Substitutions in a minibinder designed against chlorophyll synthase

The target was chlorophyll synthase from Tetraselmis sp. GSL018, possibly a single domain of it.

Target sequence: MYGEQGAKWTTVLMTDIPQLLAAAYLLGFREQPAHAALVTACVLVQMVIQRRLLFHGDILDNDVAYMAQSNPFMCLAIYVVTVAVSGPR

Starting binder sequence: SIEGIFDMIIIIIQIISFVFHSIKGIKLQKRLLKKKKAELKAAKHQGHPNVEDLEEEIEELEEELKDLKKMNKKMIKILIKLLKKLIKSMQ

Backbone model:
């Protein structure tokens, strides 16, 4: 039951952890709480998509939809991080 | 500066993660398309009634693949341009 979910969890962790670490960096080391909140919101949207598609059965169609729907939010999160660190502080 | 280096490392790691995620998405779409084309070939050989449904699904998947490739390339270009701007601003 959960061996296959191990591969799905690896995919989720390889995307979510770098984004959450970036949010923590913005909050703690760059003192940018508004940008950190935006990045976290993007990750939360991705987590909802992960729950609804990636972890909803073992259907190749859902895995494909997950990748297509999550990519713009992942890109937006990186955009926000880059804007946040481009300012002085 | 050392702070600028950490800023760059954080962004580079995220961009690398995004590129791998995007490539995996394209590979998965191609695999689904290949699977559906094999199903269509088998259905045509057997005279199965779902041939029209499969043909329509394949057309939708091909358009989705084309759009996904365009979108991924555009997003990667935007992120690389942003990274280059950040590097220039640190000089």

All structures and effects described here came from computation, and none was measured experimentally.

1. The first mutant of the starting design, which served as the initial reference, carried Phe18Trp, Arg31Tyr, Leu68Phe and Leu79Val. In the binder's first helix, Phe18 had packed against target Asn71, Met74, Cys75 and Ile78, and Arg31 had grazed target Leu60. In its second helix, Leu68 had touched target Ala68, and Leu79 target Cys75 and Ile78. The set was predicted to be harmless but no help, and was not kept. Tyr31 and Phe68 added packing, while Trp18 and Val79 gave some up, so gains and losses may have cancelled.

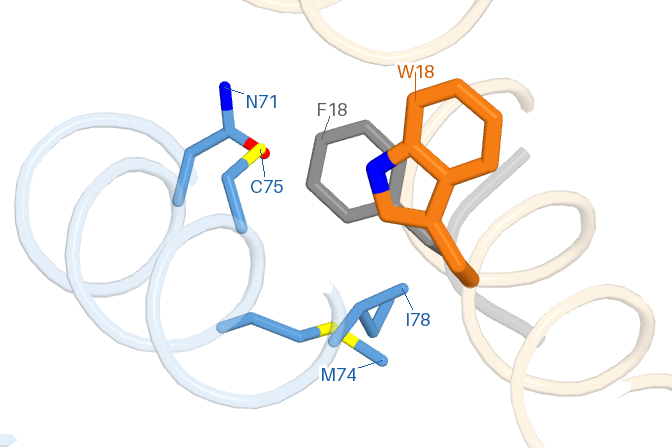
Phe18Trp is shown with the old side chain in gray, the new one in orange, and target Asn71, Met74, Cys75 and Ile78 in blue. Only one of the repeated predictions is pictured each time, with dashes for its possible hydrogen bonds; the discussion ignores those that don't recur across predictions.

2. Asp7Tyr, Ile10Ala, Ile11Ser and Leu79Met were tested together. Asp7 had formed a hydrogen bond with target Tyr25 and a salt bridge with target Arg30. Ile10 had rested on target Ala22 and Tyr25, Ile11 on target Thr82, and Leu79 on target Cys75 and Ile78. The mutant ranked far lower and was discarded. No reliable bound arrangement emerged, perhaps because a charge pair and the neighboring hydrophobic bulk were removed at once.

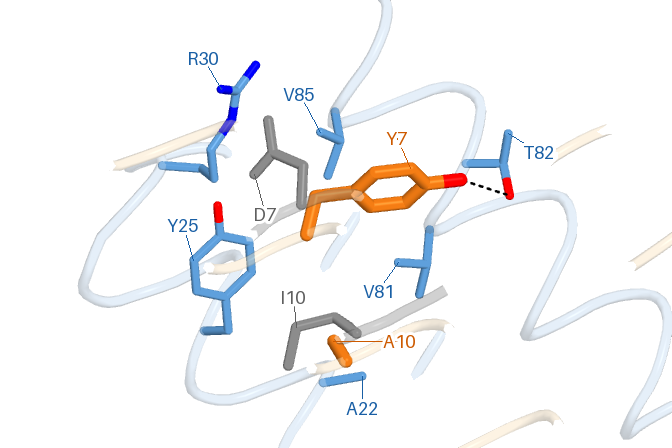
Asp7Tyr and Ile10Ala are shown with target Ala22, Tyr25, Arg30 and Val85.

3. Gln14Tyr and Ser17Asn altered the first helix, where Gln14 had lain against target Pro18 and Ile78 and Ser17 had hydrogen-bonded to the backbone of target Met14. Binding was predicted to be much worse, and the reference stood. Tyr14 reached target Gln19, Ala22, Ala77, Ile78 and Val81, but Asn17 made only glancing contacts. The ring may have been too bulky for a close fit between the helices.

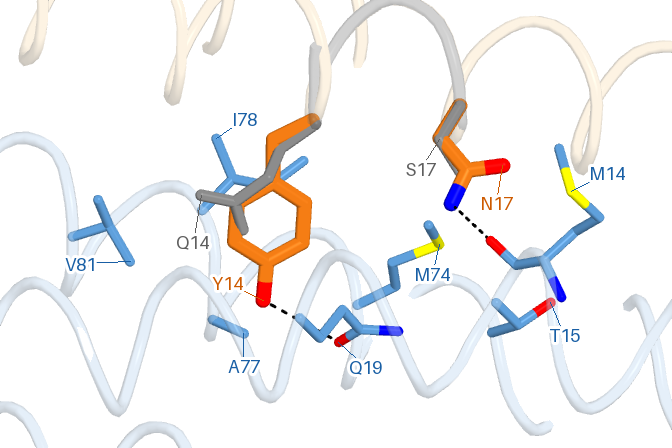
Gln14Tyr and Ser17Asn are shown with target Met14, Gln19, Ala77, Ile78 and Val81.

4. Lys24Met was paired with Leu86Trp. Lys24 had hydrogen-bonded to target Thr11 and touched Met67, while Leu86, late in the second helix, had covered target Val85 and Ser86. The pair was predicted to be harmful and was dropped. Met24 touched only target Ala7, whereas Trp86 added packing on target Thr82 and a hydrogen bond to Ser86. Losing the lysine's polar contact was a plausible cause, although the tryptophan could not be cleared.

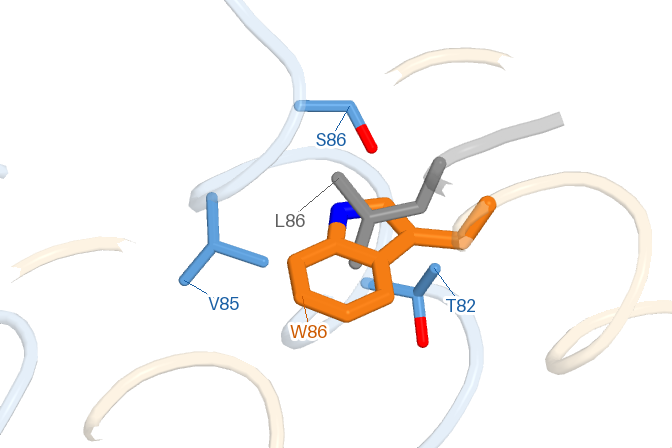
Leu86Trp is shown with target Thr82, Val85 and Ser86.

5. His21Met and Asn72Thr replaced two binder residues that had hydrogen-bonded to target Asn71. His21 had also bonded to target Tyr66 and packed against Thr15, Met67 and Met74. This mutant ranked lower and was set aside. Met21 lay against target Thr11, Met14 and Met67, and Thr72 had no lasting contact. The partly polar patch around target Asn71 probably suited the original side chains better.

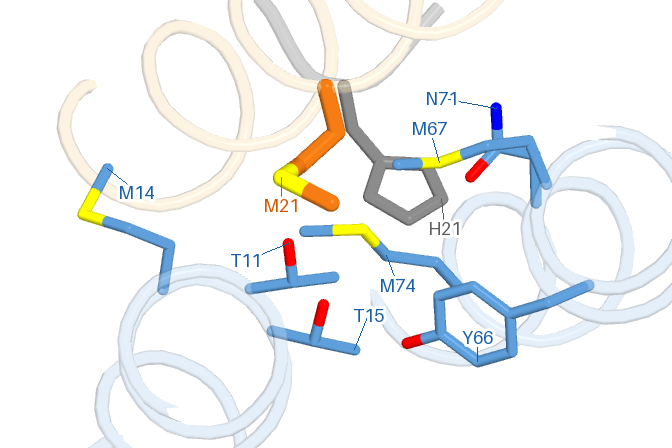
His21Met is shown with target Thr11, Met14, Tyr66, Met67 and Asn71.

6. Ile11Val shortened a side chain resting on target Thr82, and Glu57Asn neutralized a second-helix residue close to target Asp61. The mutant was predicted to bind better and became the reference. Val11 kept the Thr82 contact, and Asn57 had no steady partner. Relief of repulsion between like charges was a likely contribution, and the gain came even though binder His21 lost its hydrogen bonds.

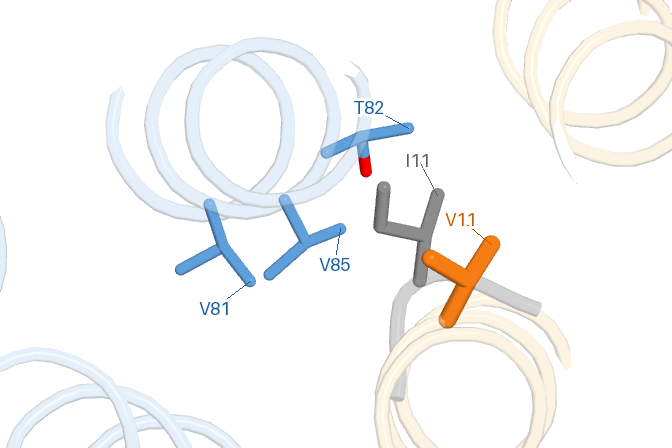
Ile11Val is shown with target Val81, Thr82 and Val85.

7. Gln14Asn came with Leu68Val. In the reference, Gln14 had packed on target Pro18 and Ile78 and bonded to the Pro18 backbone, while Leu68 had only brushed target Asn71. The substitutions were predicted to be helpful, and both were carried forward. Asn14 kept those contacts and added a hydrogen bond to the backbone of target Gln19. Binder His21 regained its bonds, and Val68 made no steady contact. The shorter side chains may have let the helices seat more closely.

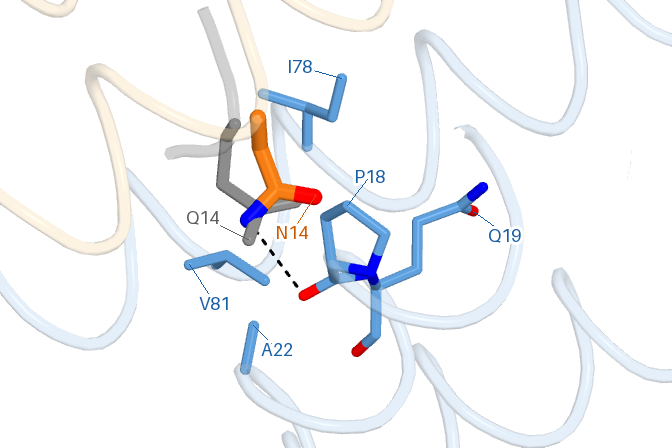
Gln14Asn is shown with target Pro18, Gln19 and Ile78.

8. Met75Leu and Leu82Ala changed the second helix, where Met75 had touched target Asn71 and Cys75, and Leu82 target Tyr79 and Thr82. The ranking hardly moved, so the reference was retained. Both new residues kept the same partners, suggesting that a long side chain was dispensable at binder position 82.

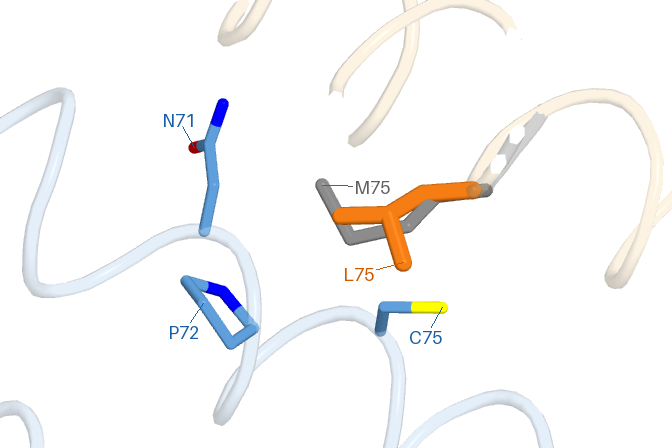
Met75Leu is shown with target Asn71, Pro72 and Cys75.

9. Glu3Tyr, Asp7Pro, Ser22Val and Leu32Ile all fell in the first helix. Glu3 had grazed target Tyr25, Asp7 had bonded to target Tyr25 and Arg30, Ser22 had bonded to target Asn71, and Leu32 had covered target Leu60, Asp61 and Val64. The combination was predicted to be very harmful and was rejected. Pro7 and Val22 lost the polar bonds, Tyr3 made only faint contact, and Ile32 retained just target Leu60. Proline, which lacks a backbone amide hydrogen, may also have distorted the helix.

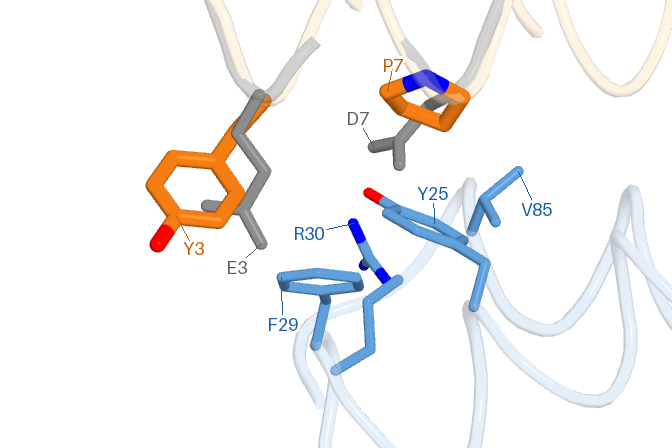
Asp7Pro and Glu3Tyr are shown with target Tyr25, Phe29, Arg30 and Val85.

10. The next mutant combined Glu3Asp, Leu28Arg, Met75Leu and Leu86Phe. Glu3 had scarcely reached target Tyr25, and Leu28 had lain on target Asp63 and Met67. Met75 had contacted target Asn71 and Cys75, and Leu86 target Val85 and Ser86. It ranked higher and replaced the reference. Asp3 formed a salt bridge with target Arg89, and Arg28 another with target Asp63. Leu75 added target Pro72, and Phe86 added target Thr82. Charge matching plausibly helped, since Arg28 replaced a nonpolar group beside a carboxylate, but no substitution was isolated.

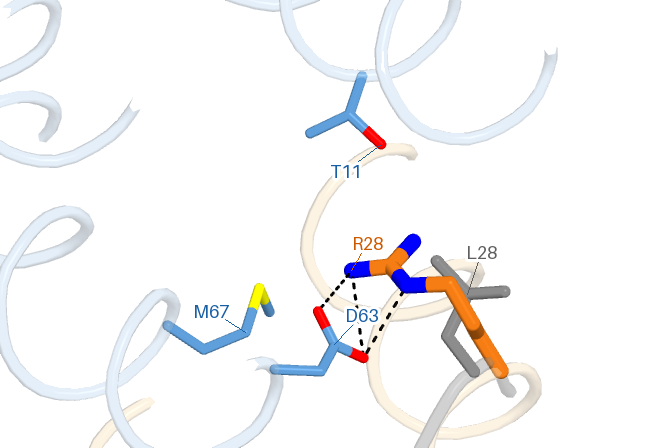
Leu28Arg is shown with target Thr11, Asp63 and Met67, with the old binder laid onto the new pose.

11. Asp3Trp, Lys24Met, Val68Leu and Phe86Asn were introduced together. Asp3 had paired with target Arg89, and Lys24 by then had no stable partner. Val68 had packed on target Val64 and Ala68, and Phe86 on target Thr82, Val85 and Ser86. Predicted binding was far worse, and none was kept. Trp3 touched target Phe29 and Arg89 without a salt bridge, Met24 remained unengaged, and Leu68 shifted to target Met67. Asn86 held only target Ser86, so lost hydrophobic cover there may have been part of the cost.

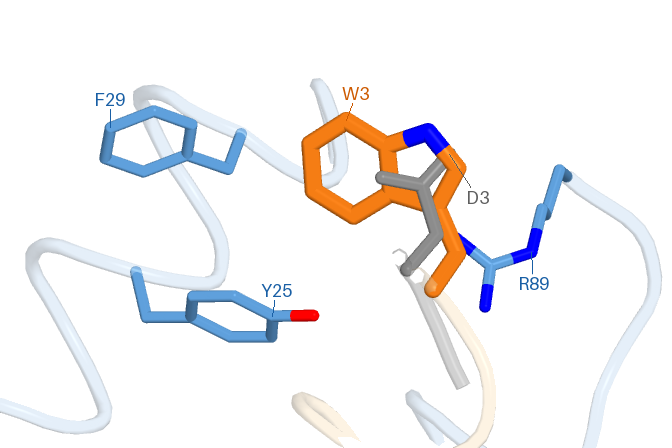
Asp3Trp is shown with target Tyr25, Phe29 and Arg89.

12. Another mutant carried Asp7Ala, Asn14Tyr, Gly25Asp and Leu65Phe. Asp7 had bonded to target Tyr25, Arg30 and Arg89, and Asn14 to the backbone of target Pro18 and Gln19. Gly25 had been in marginal contact with target Asp63 and Met67, and Leu65 with target Val64. The mutant ranked much lower and was abandoned. Ala7 kept only target Val85, and binder Asp3 lost target Arg89. Tyr14 packed widely but gave up the backbone bonds, Asp25 bonded to target Thr11, and Phe65 stayed marginal. Both removing Asp7 and placing tyrosine at 14 had accompanied large losses before, so either could have been responsible.

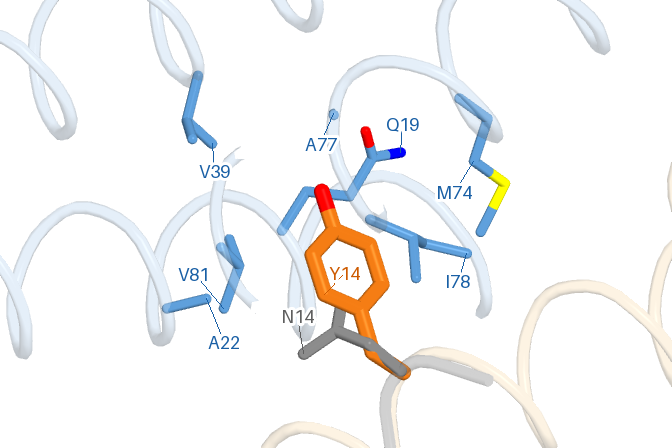
Asn14Tyr is shown with target Gln19, Ala22, Met74, Ala77, Ile78 and Val81.

13. Phe6Leu, Ile10Met, Val11Ser and Leu75Phe were combined. Phe6 and Ile10 had both leaned on target Tyr25, with Ile10 also on Ala22. Val11 had touched target Thr82, and Leu75 target Asn71, Pro72 and Cys75. The changes were predicted to be harmless, without a gain, and were not adopted. These contacts all persisted, Met10 added target Leu21, and Ser11 hydrogen-bonded to target Thr82. Serine at 11 alone was therefore unlikely to explain the result for mutant 2.

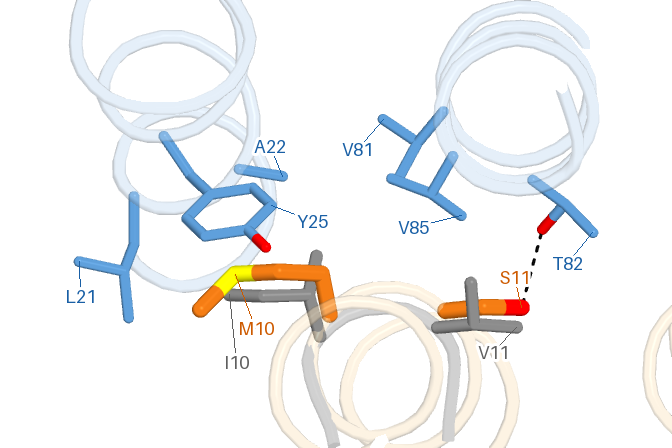
Ile10Met and Val11Ser are shown with target Leu21, Ala22, Tyr25 and Thr82.

14. Val51Ala and Ser89Lys affected second-helix residues that had made no consistent contact with the target. The mutant ranked about level with the reference, which stayed in place. Ala51 remained unengaged, while Lys89 touched target Ser86 and bonded to its backbone. Such a peripheral bond probably offered little over hydration by water.

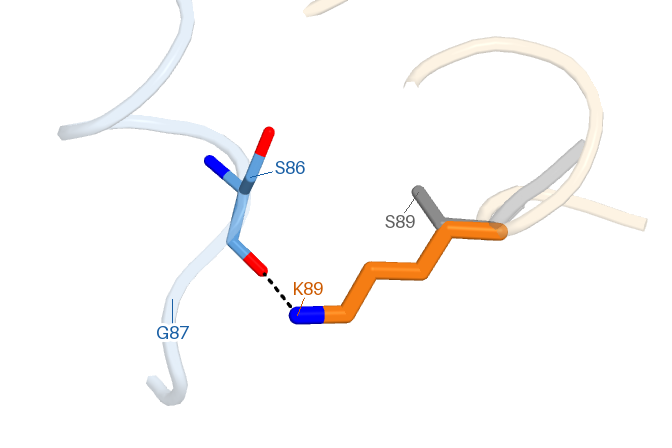
Ser89Lys is shown with target Ser86 and Gly87.

15. Ile10Val, Val11Gln, Leu32Met and Leu79Met were made together. Ile10 had packed on target Ala22 and Tyr25, Val11 on target Thr82, Leu32 on target Leu60 and Asp63, and Leu79 on target Cys75 and Ile78. The mutant was predicted to bind worse and was not retained. Gln11 bonded to target Thr82 and spread onto Val81 and Val85, and the others kept their partners. Binder Asp3 and Ser17 lost hydrogen bonds, hinting at a small displacement, but the contacts gave no clear explanation.

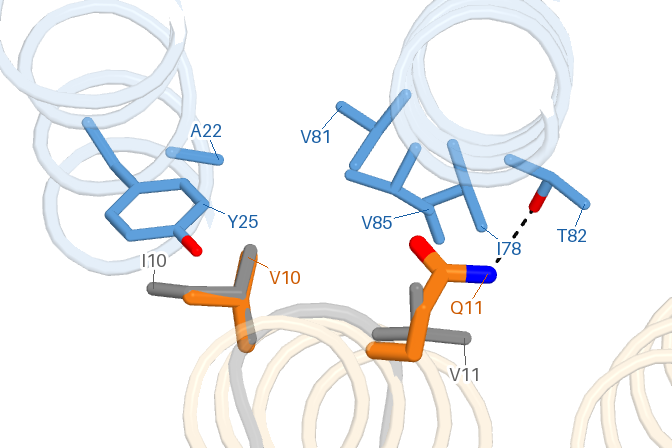
Val11Gln and Ile10Val are shown with target Ala22, Tyr25, Val81, Thr82 and Val85.

16. Phe20Ile replaced a ring that had skimmed target Met14, and Glu52Lys reversed a charge with no steady target partner. The pair was predicted to be neutral and was left out. Ile20 packed on target Met14, while Lys52 found no partner. Both sites appeared too peripheral to matter much.

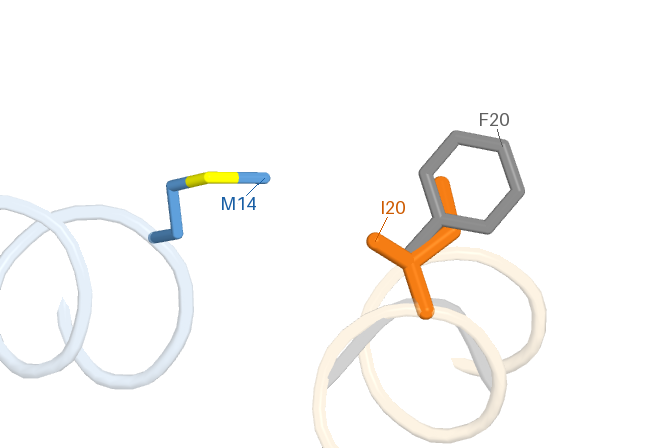
Phe20Ile is shown with target Met14.

17. Gln29Ser, Leu32Phe, Glu39Met and Glu59Lys came next. Gln29 had bonded to the backbone of target Asp63 and touched Val64 and Met67, and Leu32 had packed on target Leu60 and Asp63. Neither glutamate had a lasting contact. The mutant was predicted to bind better and was taken as the reference. Ser29 hydrogen-bonded to target Asp63, Phe32 extended onto target Ile59, and binder Arg28 gained a bond to target Thr11. Met39 only grazed target Leu60, and Lys59 stayed free. Broader hydrophobic cover may have helped, as may reduced negative charge facing an acidic part of the target.

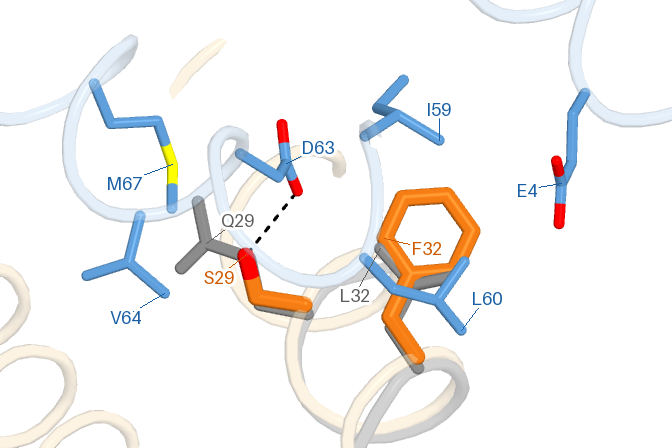
Gln29Ser and Leu32Phe are shown with target Ile59, Leu60, Asp63, Val64 and Met67.

18. Asp3Asn and Leu65Arg altered residues that had contacted target Arg89 and Val64, respectively. The ranking was essentially unchanged, and the reference was kept. Arg65 still packed on target Val64, presumably through its aliphatic stem. Asn3 left target Arg89 and only brushed Tyr25, which suggested that the Asp3 contact was dispensable in this background.

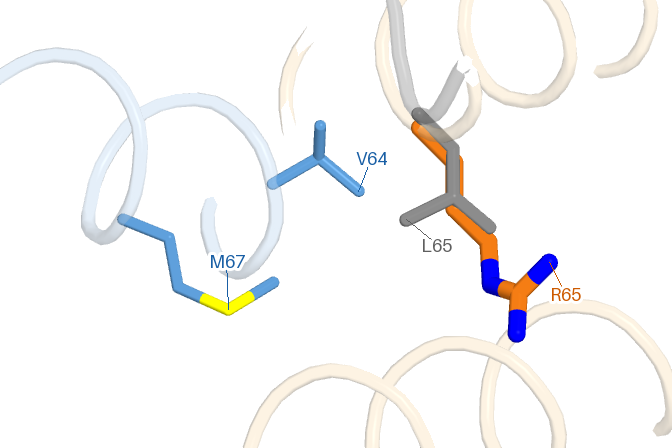
Leu65Arg is shown with target Val64 and Met67.

19. Ser17Leu was paired with Leu82Ile. Ser17 had bonded to the backbone of target Met14 and touched Pro18, and Leu82 had rested on target Tyr79 and Thr82. The substitutions were predicted to be harmless but brought no advantage and were not kept. Both preserved the packing, although the hydrogen bond at 17 and the bonds from binder Asn14 to the target backbone disappeared. Those bonds thus seemed replaceable, pointing to size as the likelier constraint at position 14.

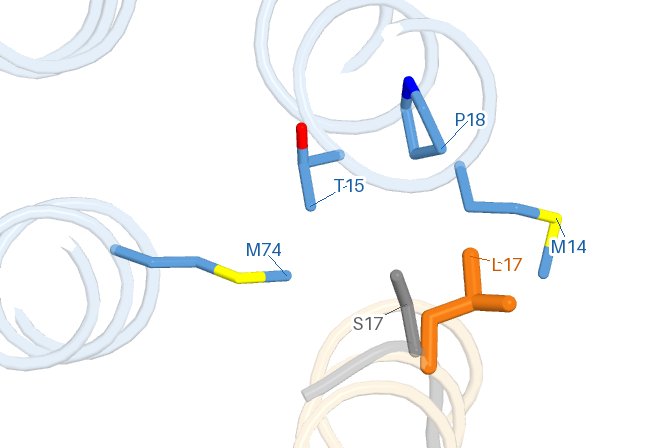
Ser17Leu is shown with target Met14, Thr15, Pro18 and Met74.

The best design overall was mutant 17, which accumulated the substitutions of mutants 6, 7, 10 and 17. It ranked far higher than the starting design, and its interface was predicted with confidence.

Final binder sequence: SIDGIFDMIIVIINIISFVFHSIKGIKRSKRFLKKKKAMLKAAKHQGHPNVEDLEENIKELEEELKDVKKMNKKLIKILIKLLKKFIKSMQ

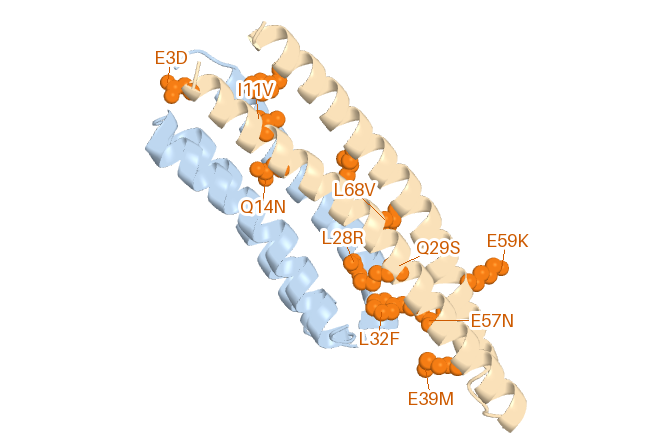
The final complex is shown with the target in pale blue, the binder in pale orange, and side chains that differ from the start as orange spheres.

The predictions favored a two-helix binder with a largely hydrophobic face and matched charges at its ends, although the role of each residue was inferred from combined substitutions. At one end, they favored Asp7 against target Tyr25, Arg30 and Arg89, and every mutant lacking it ranked far lower. At the other, they favored Arg28 and Ser29 at target Asp63, neutral Asn57 beside target Asp61, and Phe32 over target Ile59 and Leu60. Binder Lys35 and Lys36 also formed salt bridges there, with target Glu4 and Asp61, but were never varied.

Between the ends, the favored residues were a compact Asn14 at target Pro18 and Gln19, a small Val11 or Ser11 at target Thr82, and polar His21 and Asn72 at target Asn71. Nonpolar side chains at binder positions 6, 10, 18, 75, 79 and 86 covered target Tyr25 and the helical surface from Asn71 to Ser86, with latitude in size at several of them. The predictions argued against removing Asp7, placing tyrosine at 14, stripping the polar pair from target Asn71, putting a small polar residue at 86, or leaving an acid beside target Asp61. Extra contacts alone were no guarantee of better predicted binding.